The target was glutaredoxin-2 from Trichinella: MGSAVSRKNMNVVLQEQLAKDPVVIYSKSTCPACIKTRQLLKDEKIPARFYELNQITGGNDIFKAVTSKTGWSTVPQIFICGKFVGGFSELLALQSAGFLSLMVNECYRDDLY

The starting design was a 76-residue minibinder: MSKSRKEDLKEFLRLLKKFKKEGKLTEEEKDAAIGIMLYFGIGDPRLSVAIREYKKFKKELEEMIEEAKRRIKEEQ

A model of the two together, with the target as the first chain:
Amino acid sequence: MGSAVSRKNMNVVLQEQLAKDPVVIYSKSTCPACIKTRQLLKDEKIPARFYELNQITGGNDIFKAVTSKTGWSTVPQIFICGKFVGGFSELLALQSAGFLSLMVNECYRDDLY
Amino acid sequence: MSKSRKEDLKEFLRLLKKFKKEGKLTEEEKDAAIGIMLYFGIGDPRLSVAIREYKKFKKELEEMIEEAKRRIKEEQ
């Protein structure tokens, strides 16, 4: 009973979180790849919303909802413009290839108009 | 901008064909291919493994090649 209702509610929560901020990371505060993700985004001066799933109420339920949506079972799980782009390795590939800022900036343009 | 997008897609196609033919890319080339794939939304992000480990994901690599060709035709 609680699991089924909680997952439905968490899917709505997830949709709202992904719509609210251009860059969203589902994270655990002690995970090395999550720490690297935070540092990369800071160095690139990209504002990002981190949901530290090990520190927030309902974090496990949110993680289950994110995993169900993406098919990935690890953190970080990174979303740009509501689109899942993967984990740290994928974020680094976007940055290294010069697409990270472009992808993020396209969100802000859409938000303005 | 559409020229830049077309040039990026052509580079993606070049890298995938090189990988198919030679079975290897440098790490920089893998990052470039993966970055283009993710930026243009070609396939699922899990397909980054196909670029890194060609032997396991040959079908998916071929699908990305065909999608890149289609996208190039769509760019003016």

The site combined a helical stretch of the target, running from Ser89 to Glu106, with a neighbouring strand and the loop residue Trp72. Its hydrophobic surface included Val85, Leu94, Phe99, Leu102 and Met103, bordered by the acids Glu90 and Glu106. The binder met it mainly with helices 2 and 3. All structures and binding outcomes described here were computed predictions, and none was measured.

In round 1, Leu38→Asn + Arg46→Ile made for a far worse predicted binder than the starting design. On binder helix 2, Leu38 had rested against target Val85, Glu90 and Leu94, while Arg46 on helix 3 had lain against target Trp72. The variant could not be placed reliably. A polar amide probably suited the leucine's greasy surroundings poorly, although either substitution could have contributed.

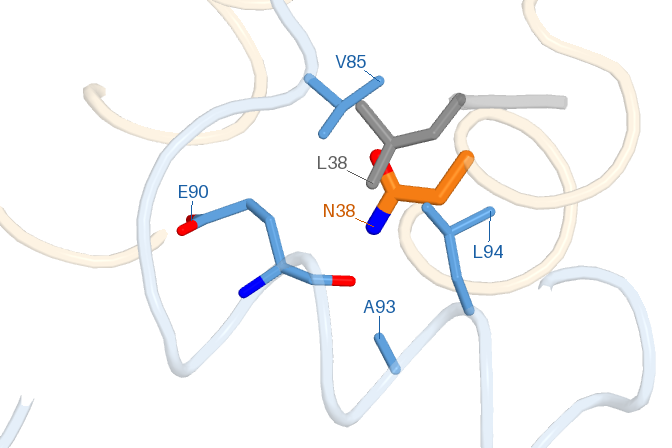
Leu38→Asn laid onto the earlier design's pose, with the old side chain gray, the new one orange, and target Val85, Glu90, Ala93 and Leu94 blue. Throughout, dashed lines are the polar contacts of just the one model drawn; the discussion ignores those that don't recur across predictions.

For the Asp31→Gly + Ile36→Val variant of round 2, the interface was predicted to bind worse. Both positions lay on binder helix 2. Asp31 had fitted against target Ala93 and Ser96, whereas glycine only grazed Ala93 and Ala97. Valine kept the isoleucine's contact with target Phe99. Lost packing and glycine's low helix propensity offered a plausible explanation, without clearing the smaller valine.

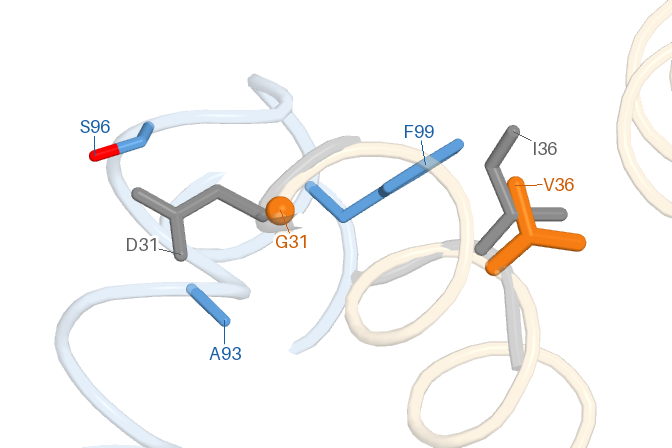
Asp31→Gly + Ile36→Val beside target Ala93, Ser96 and Phe99.

Round 3 set Gly35→Met + Leu38→Trp against the current lead, and the predicted advantage went to the lead by a wide margin. Gly35, on binder helix 2, had skimmed target Ala93, Leu94, Ala97 and Phe99, one turn from the binder's well-seated Leu38. No dependable complex emerged, suggesting that there was too little room for so much added bulk.

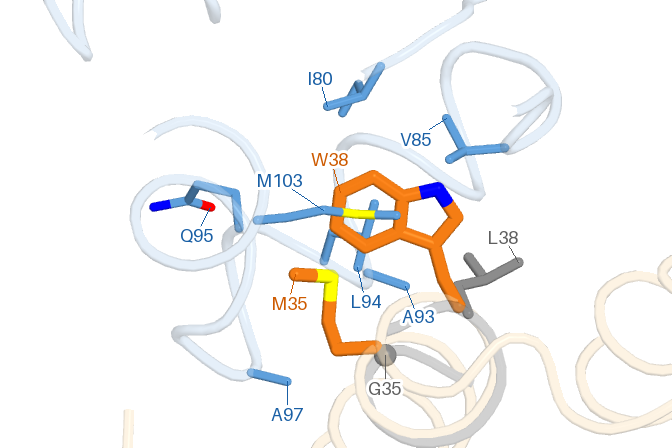
Gly35→Met + Leu38→Trp laid onto the earlier design's pose, among target residues including Val85, Ala93, Leu94 and Ala97.

With Lys10→Glu in round 4, the complex was expected to form about as readily as before. Neither side chain made a lasting contact with the target from this position on binder helix 1, which probably explained why reversing the charge mattered so little. The substitution was not kept.

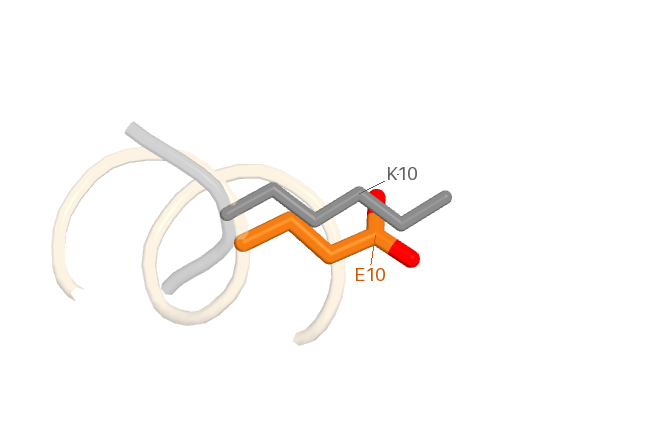
Lys10→Glu, with no target residue near enough to be drawn.

What Arg52→Asn produced in round 5 was weaker predicted binding. From binder helix 3, arginine had formed a salt bridge with target Glu90, while the short, neutral asparagine found no steady partner. Because the substitution came alone, it suggested that this charge pair helped the starting design.

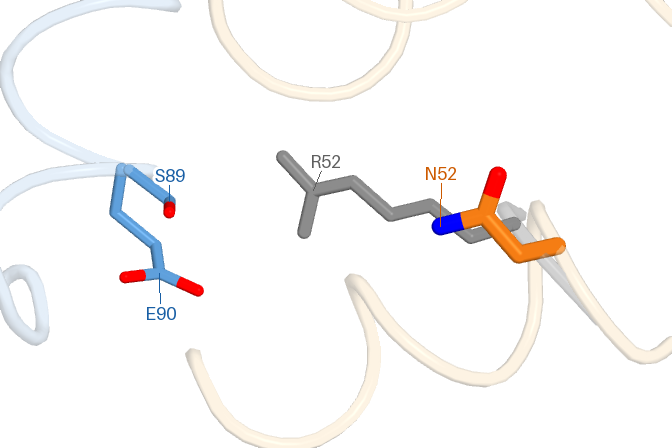
Arg52→Asn beside target Ser89 and Glu90.

In round 6, Ile36→Val + Tyr39→Asp made for a much worse binder in the prediction. Binder Ile36 had touched target Phe99. Tyr39, also on helix 2, had spread across target Phe99, Leu102, Met103 and Glu106 and formed a hydrogen bond to that glutamate. The variant had no trustworthy placement. Aspartate removed the aromatic surface and would have brought a negative charge near Glu106, a likely cost, though it was not separated from that of the valine.

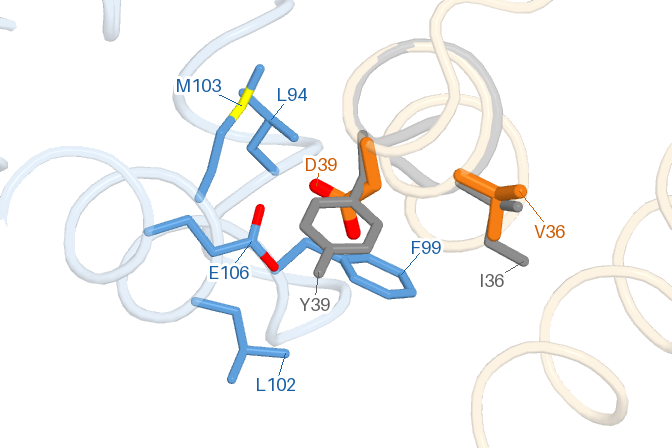
Ile36→Val + Tyr39→Asp laid onto the earlier design's pose, with target Leu94, Phe99, Leu102, Met103 and Glu106.

For Ser48→Glu + Arg52→Gln, in round 7, the modelled interface bound far worse. Both original residues on binder helix 3 had engaged target Glu90, serine by a hydrogen bond and arginine by a salt bridge. The new arrangement was uncertain, but putting an acid beside Glu90 while withdrawing a positive charge could well have turned attraction into repulsion.

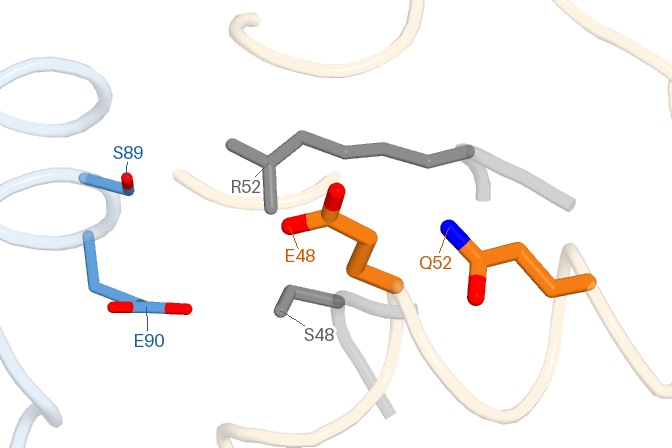
Ser48→Glu + Arg52→Gln beside target Ser89 and Glu90.

Round 8 compared Leu38→Met with the current lead, and the lead held the advantage in computed binding. Even this conservative exchange left the binder without a convincing position on the target. Methionine is hydrophobic but unbranched and more flexible, so the surface formed by target Val85, Glu90 and Leu94 appeared to favor leucine's shape as well as its nonpolar character.

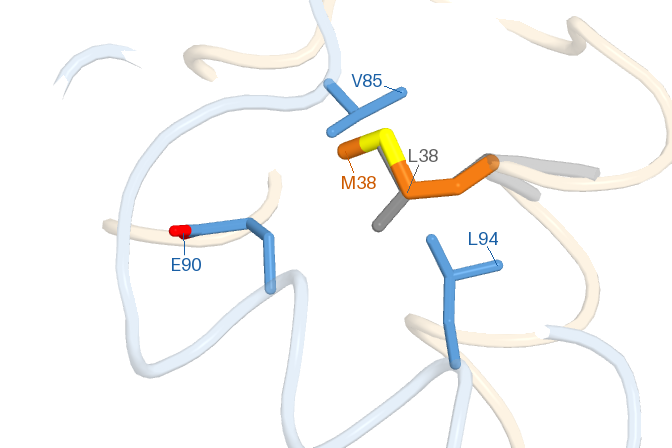
Leu38→Met with target Val85, Glu90 and Leu94.

After Tyr39→His + Pro45→Leu in round 9, the complex was expected to form much less readily. Pro45, on binder helix 3, had sat against the target strand at Phe84 and Val85. Leucine may have fitted there badly, and the smaller, more polar histidine may have replaced tyrosine poorly against target Phe99, Leu102 and Met103. The variant's structure was unreliable, and the two effects could not be separated.

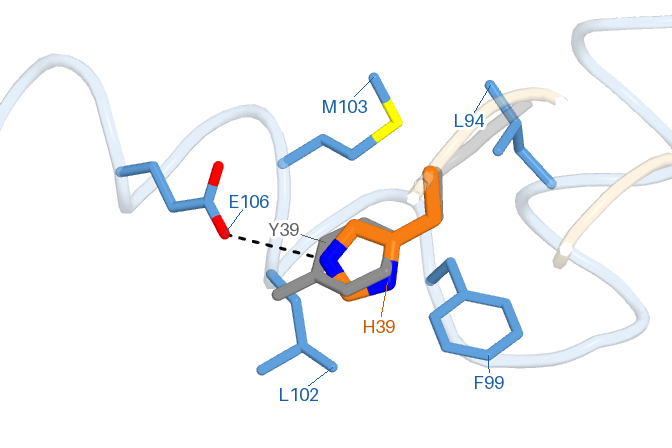
Tyr39→His with target Leu94, Phe99, Leu102, Met103 and Glu106.

In round 10, Leu38→Asp + Arg52→Asn produced far weaker predicted binding, and no bound arrangement could be trusted. Arg52→Asn alone had been less damaging, which pointed to an added penalty from the aspartate. A carboxylate at binder position 38 would presumably have been costly to bury against target Val85 and Leu94, especially next to the like charge of Glu90.

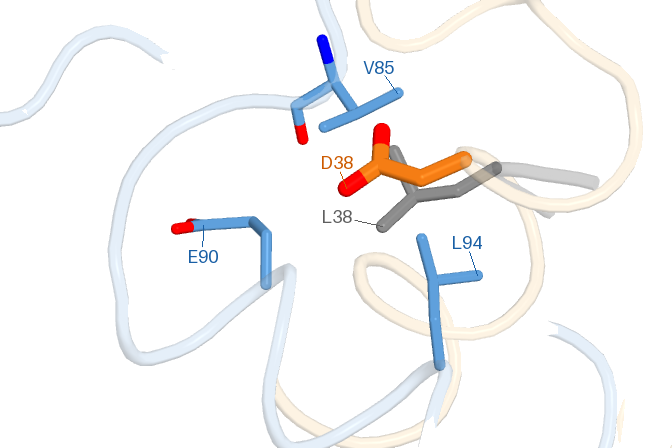
Leu38→Asp with target Val85, Glu90 and Leu94.

Ala32→Leu + Gly35→Val, in round 11, made for a far worse modelled binder. On binder helix 2, Ala32 had just brushed target Ala97, as had Gly35. With both enlarged, the binder found no clear seat. Crowding may have held the helices apart, and β-branched valine is also a poor helix former, but neither substitution was tested alone.

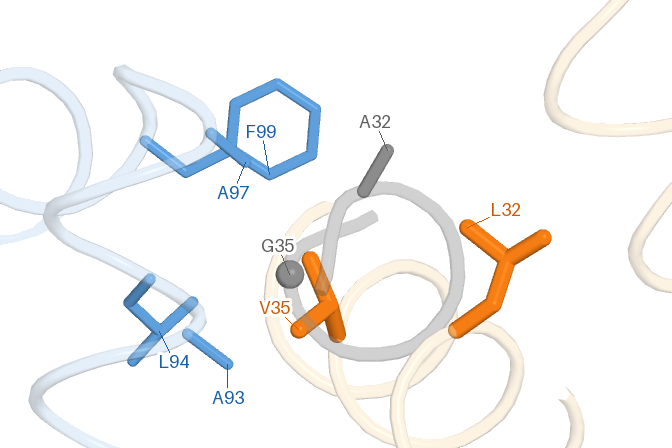
Ala32→Leu + Gly35→Val near target Ala93, Leu94, Ala97 and Phe99.

For the Met1→Pro + Arg46→Lys variant of round 12, the interface was predicted to bind far better. At the binder's N-terminus, methionine had made no steady contact, whereas proline settled against target Gly98, Phe99 and Leu102. Binder Lys46 preserved the packing with target Trp72 and added a hydrogen bond to the backbone of target Gly71. A rigid ring covering more hydrophobic surface, the new polar bond, or both could have accounted for the gain. This variant became the current lead.

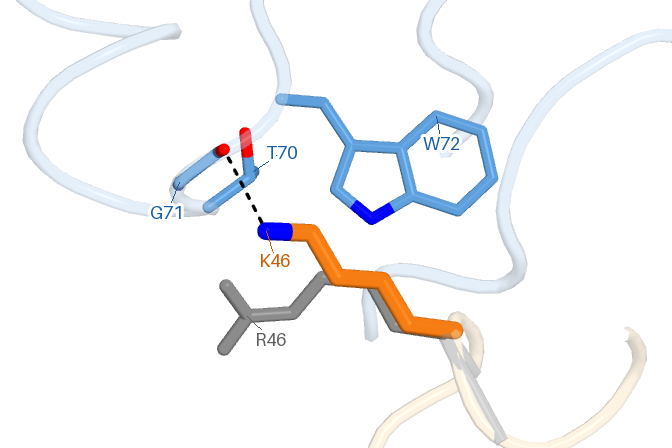
Arg46→Lys beside target Thr70, Gly71 and Trp72.

Round 13 set Ile36→Met against that new lead, and the predicted advantage went to the variant. Both side chains reached from binder helix 2 to target Phe99, so the contacts alone did not explain the difference. Flexible methionine may have adapted better to the aromatic ring, or suited the helix better than β-branched isoleucine. Met36 was carried forward with Pro1 and Lys46.

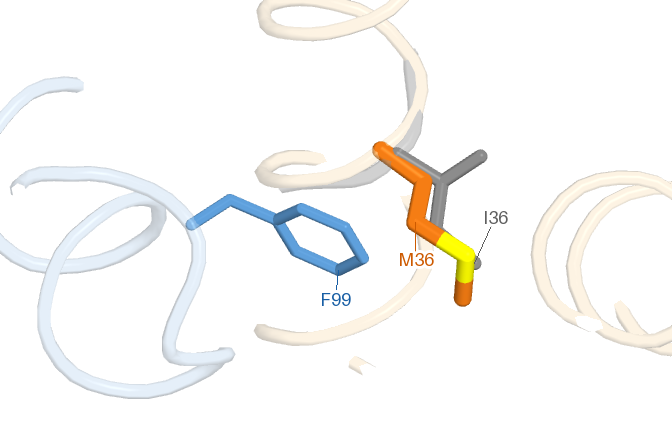
Ile36→Met beside target Phe99.

With Asp31→Lys in round 14, the complex was expected to form far less readily. In the current lead, binder Asp31 lay against target Ser96, but the lysine variant could not be positioned with confidence. The substitution lengthened the side chain and reversed its charge, yet the aspartate had made no salt bridge to the target, and its contact did not explain so large a loss.

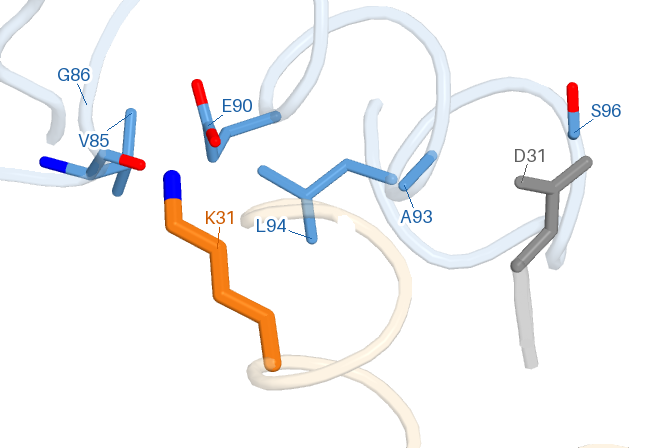
Asp31→Lys laid onto the earlier design's pose, with target residues including Glu90, Ala93, Leu94 and Ser96.

What Leu38→Lys + Lys46→Phe produced in round 15 was much weaker computed binding. No credible complex showed whether phenylalanine could take over binder Lys46's contact with target Trp72. Placing a charge where binder Leu38 had met target Val85 and Leu94 seemed a likely liability, in keeping with the earlier replacements of that leucine, though the pair shared the result.

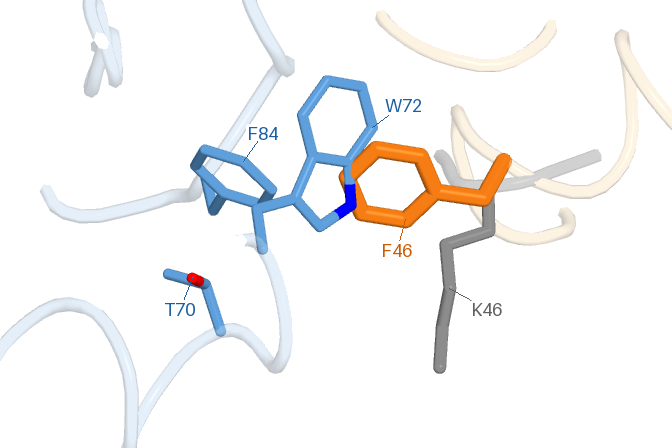
Lys46→Phe laid onto the earlier design's pose, with target Thr70, Trp72 and Phe84.

In round 16, Asp31→Lys + Tyr39→Phe made for a worse predicted binder than the current lead. Binder Lys31 still met target Ser96. Phe39 kept the tyrosine's packing against target Phe99, Leu102, Met103 and Glu106 but, lacking a hydroxyl, lost the hydrogen bond. Elsewhere, binder Pro1 gained contact with target Leu102, and binder Arg5 and Arg52 formed salt bridges with target Glu106 and Glu90, respectively. The setback was smaller than with Asp31→Lys alone, so it could not simply be blamed on the missing hydroxyl, and lysine evidently could be accommodated in this setting.

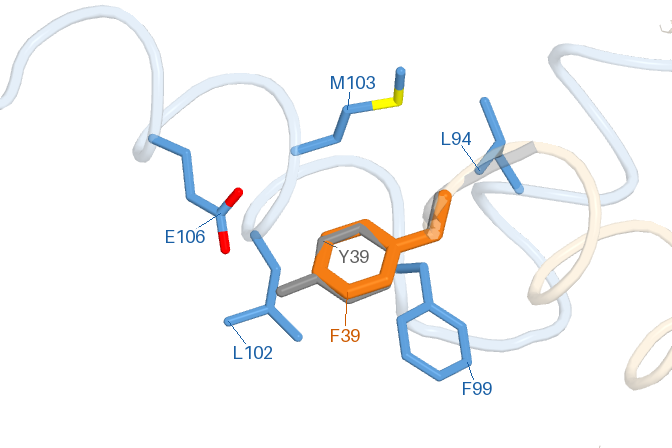
Tyr39→Phe with target Leu94, Phe99, Leu102, Met103 and Glu106.

For Pro1→Met + Arg52→Ser, in round 17, the modelled interface bound far worse. Binder Pro1 had pressed against target Gly98 and Phe99, while the restored methionine only glanced off these and Leu102. Binder Arg52 had merely brushed target Ser89 and Ala93 in the current lead, and serine made no lasting contact. The result fitted a useful role for proline, but replacing Arg52 had already proved costly on its own in the starting design.

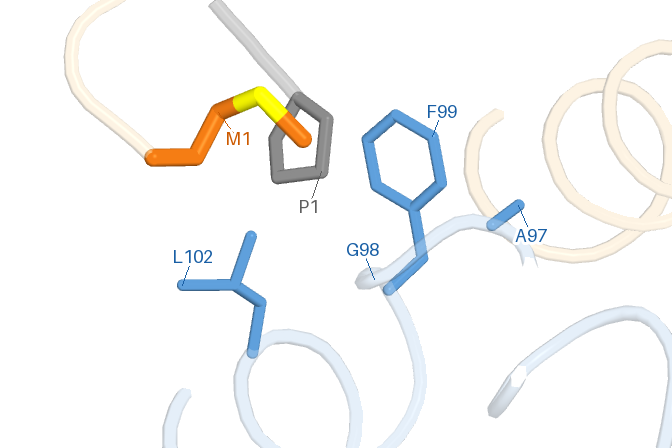
Pro1→Met, with the old binder laid onto the new pose, near target Ala97, Gly98, Phe99 and Leu102.

Round 18 compared Gly35→Ala + Lys56→Leu with the current lead, and the variant had the advantage in predicted binding. Where binder Gly35 had lightly touched target Ala93, Leu94 and Ala97, alanine nestled against Leu94 and Phe99. Its methyl group plausibly filled a space too small for methionine or valine while steadying helix 2. Position 56, in a binder loop, had no steady target contact before or after, although an indirect contribution could not be excluded. Both substitutions were kept.

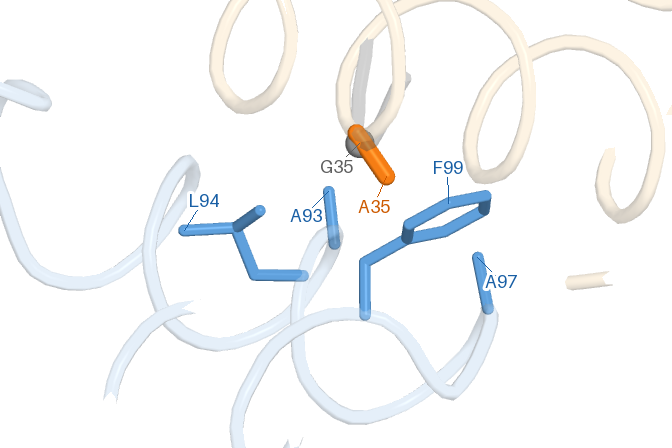
Gly35→Ala beside target Ala93, Leu94, Ala97 and Phe99.

The best design overall thus carried Met1→Pro + Gly35→Ala + Ile36→Met + Arg46→Lys + Lys56→Leu. It was predicted to bind far better than the start, with a confidently modelled interface.

Its sequence was: PSKSRKEDLKEFLRLLKKFKKEGKLTEEEKDAAIAMMLYFGIGDPKLSVAIREYKLFKKELEEMIEEAKRRIKEEQ

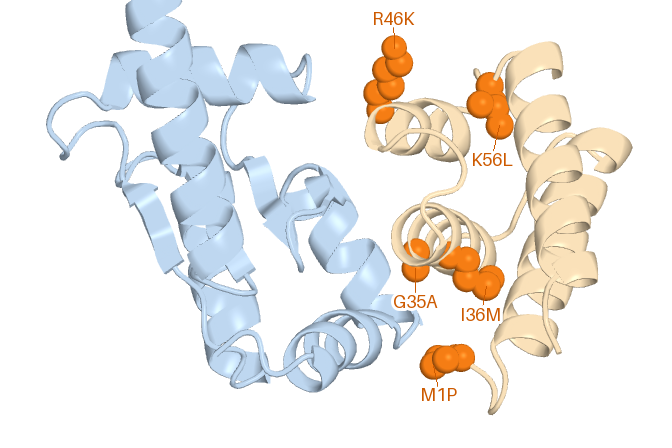
The whole final complex, with the target pale blue, the binder pale orange and the side chains that differ from the start as orange spheres.

Taken together, the predictions favored a binder whose helix 2 fitted closely over the target's hydrophobic surface. Binder position 38 called for leucine against target Val85 and Leu94, and even methionine fell short. Position 39 suited a large aromatic ring over target Phe99, Leu102 and Met103, with tyrosine also offering a hydrogen bond to Glu106. Around target Phe99, the favored binder residues were methionine at 36, a small alanine at 35 and proline at 1, though only the methionine's benefit was isolated. Aspartate remained the preferred residue at binder position 31.

On helix 3, the favored design kept Pro45 against the target strand, Lys46 along target Trp72 and a small hydrogen-bond donor, Ser48, at target Glu90. It also retained Arg52, although that residue's salt bridge appeared in only some of the models. The predictions disfavored variants with polar, charged or oversized residues at binder position 38, bulky side chains at 32 and 35, glycine or lysine at 31, or acids facing target Glu90 and Glu106.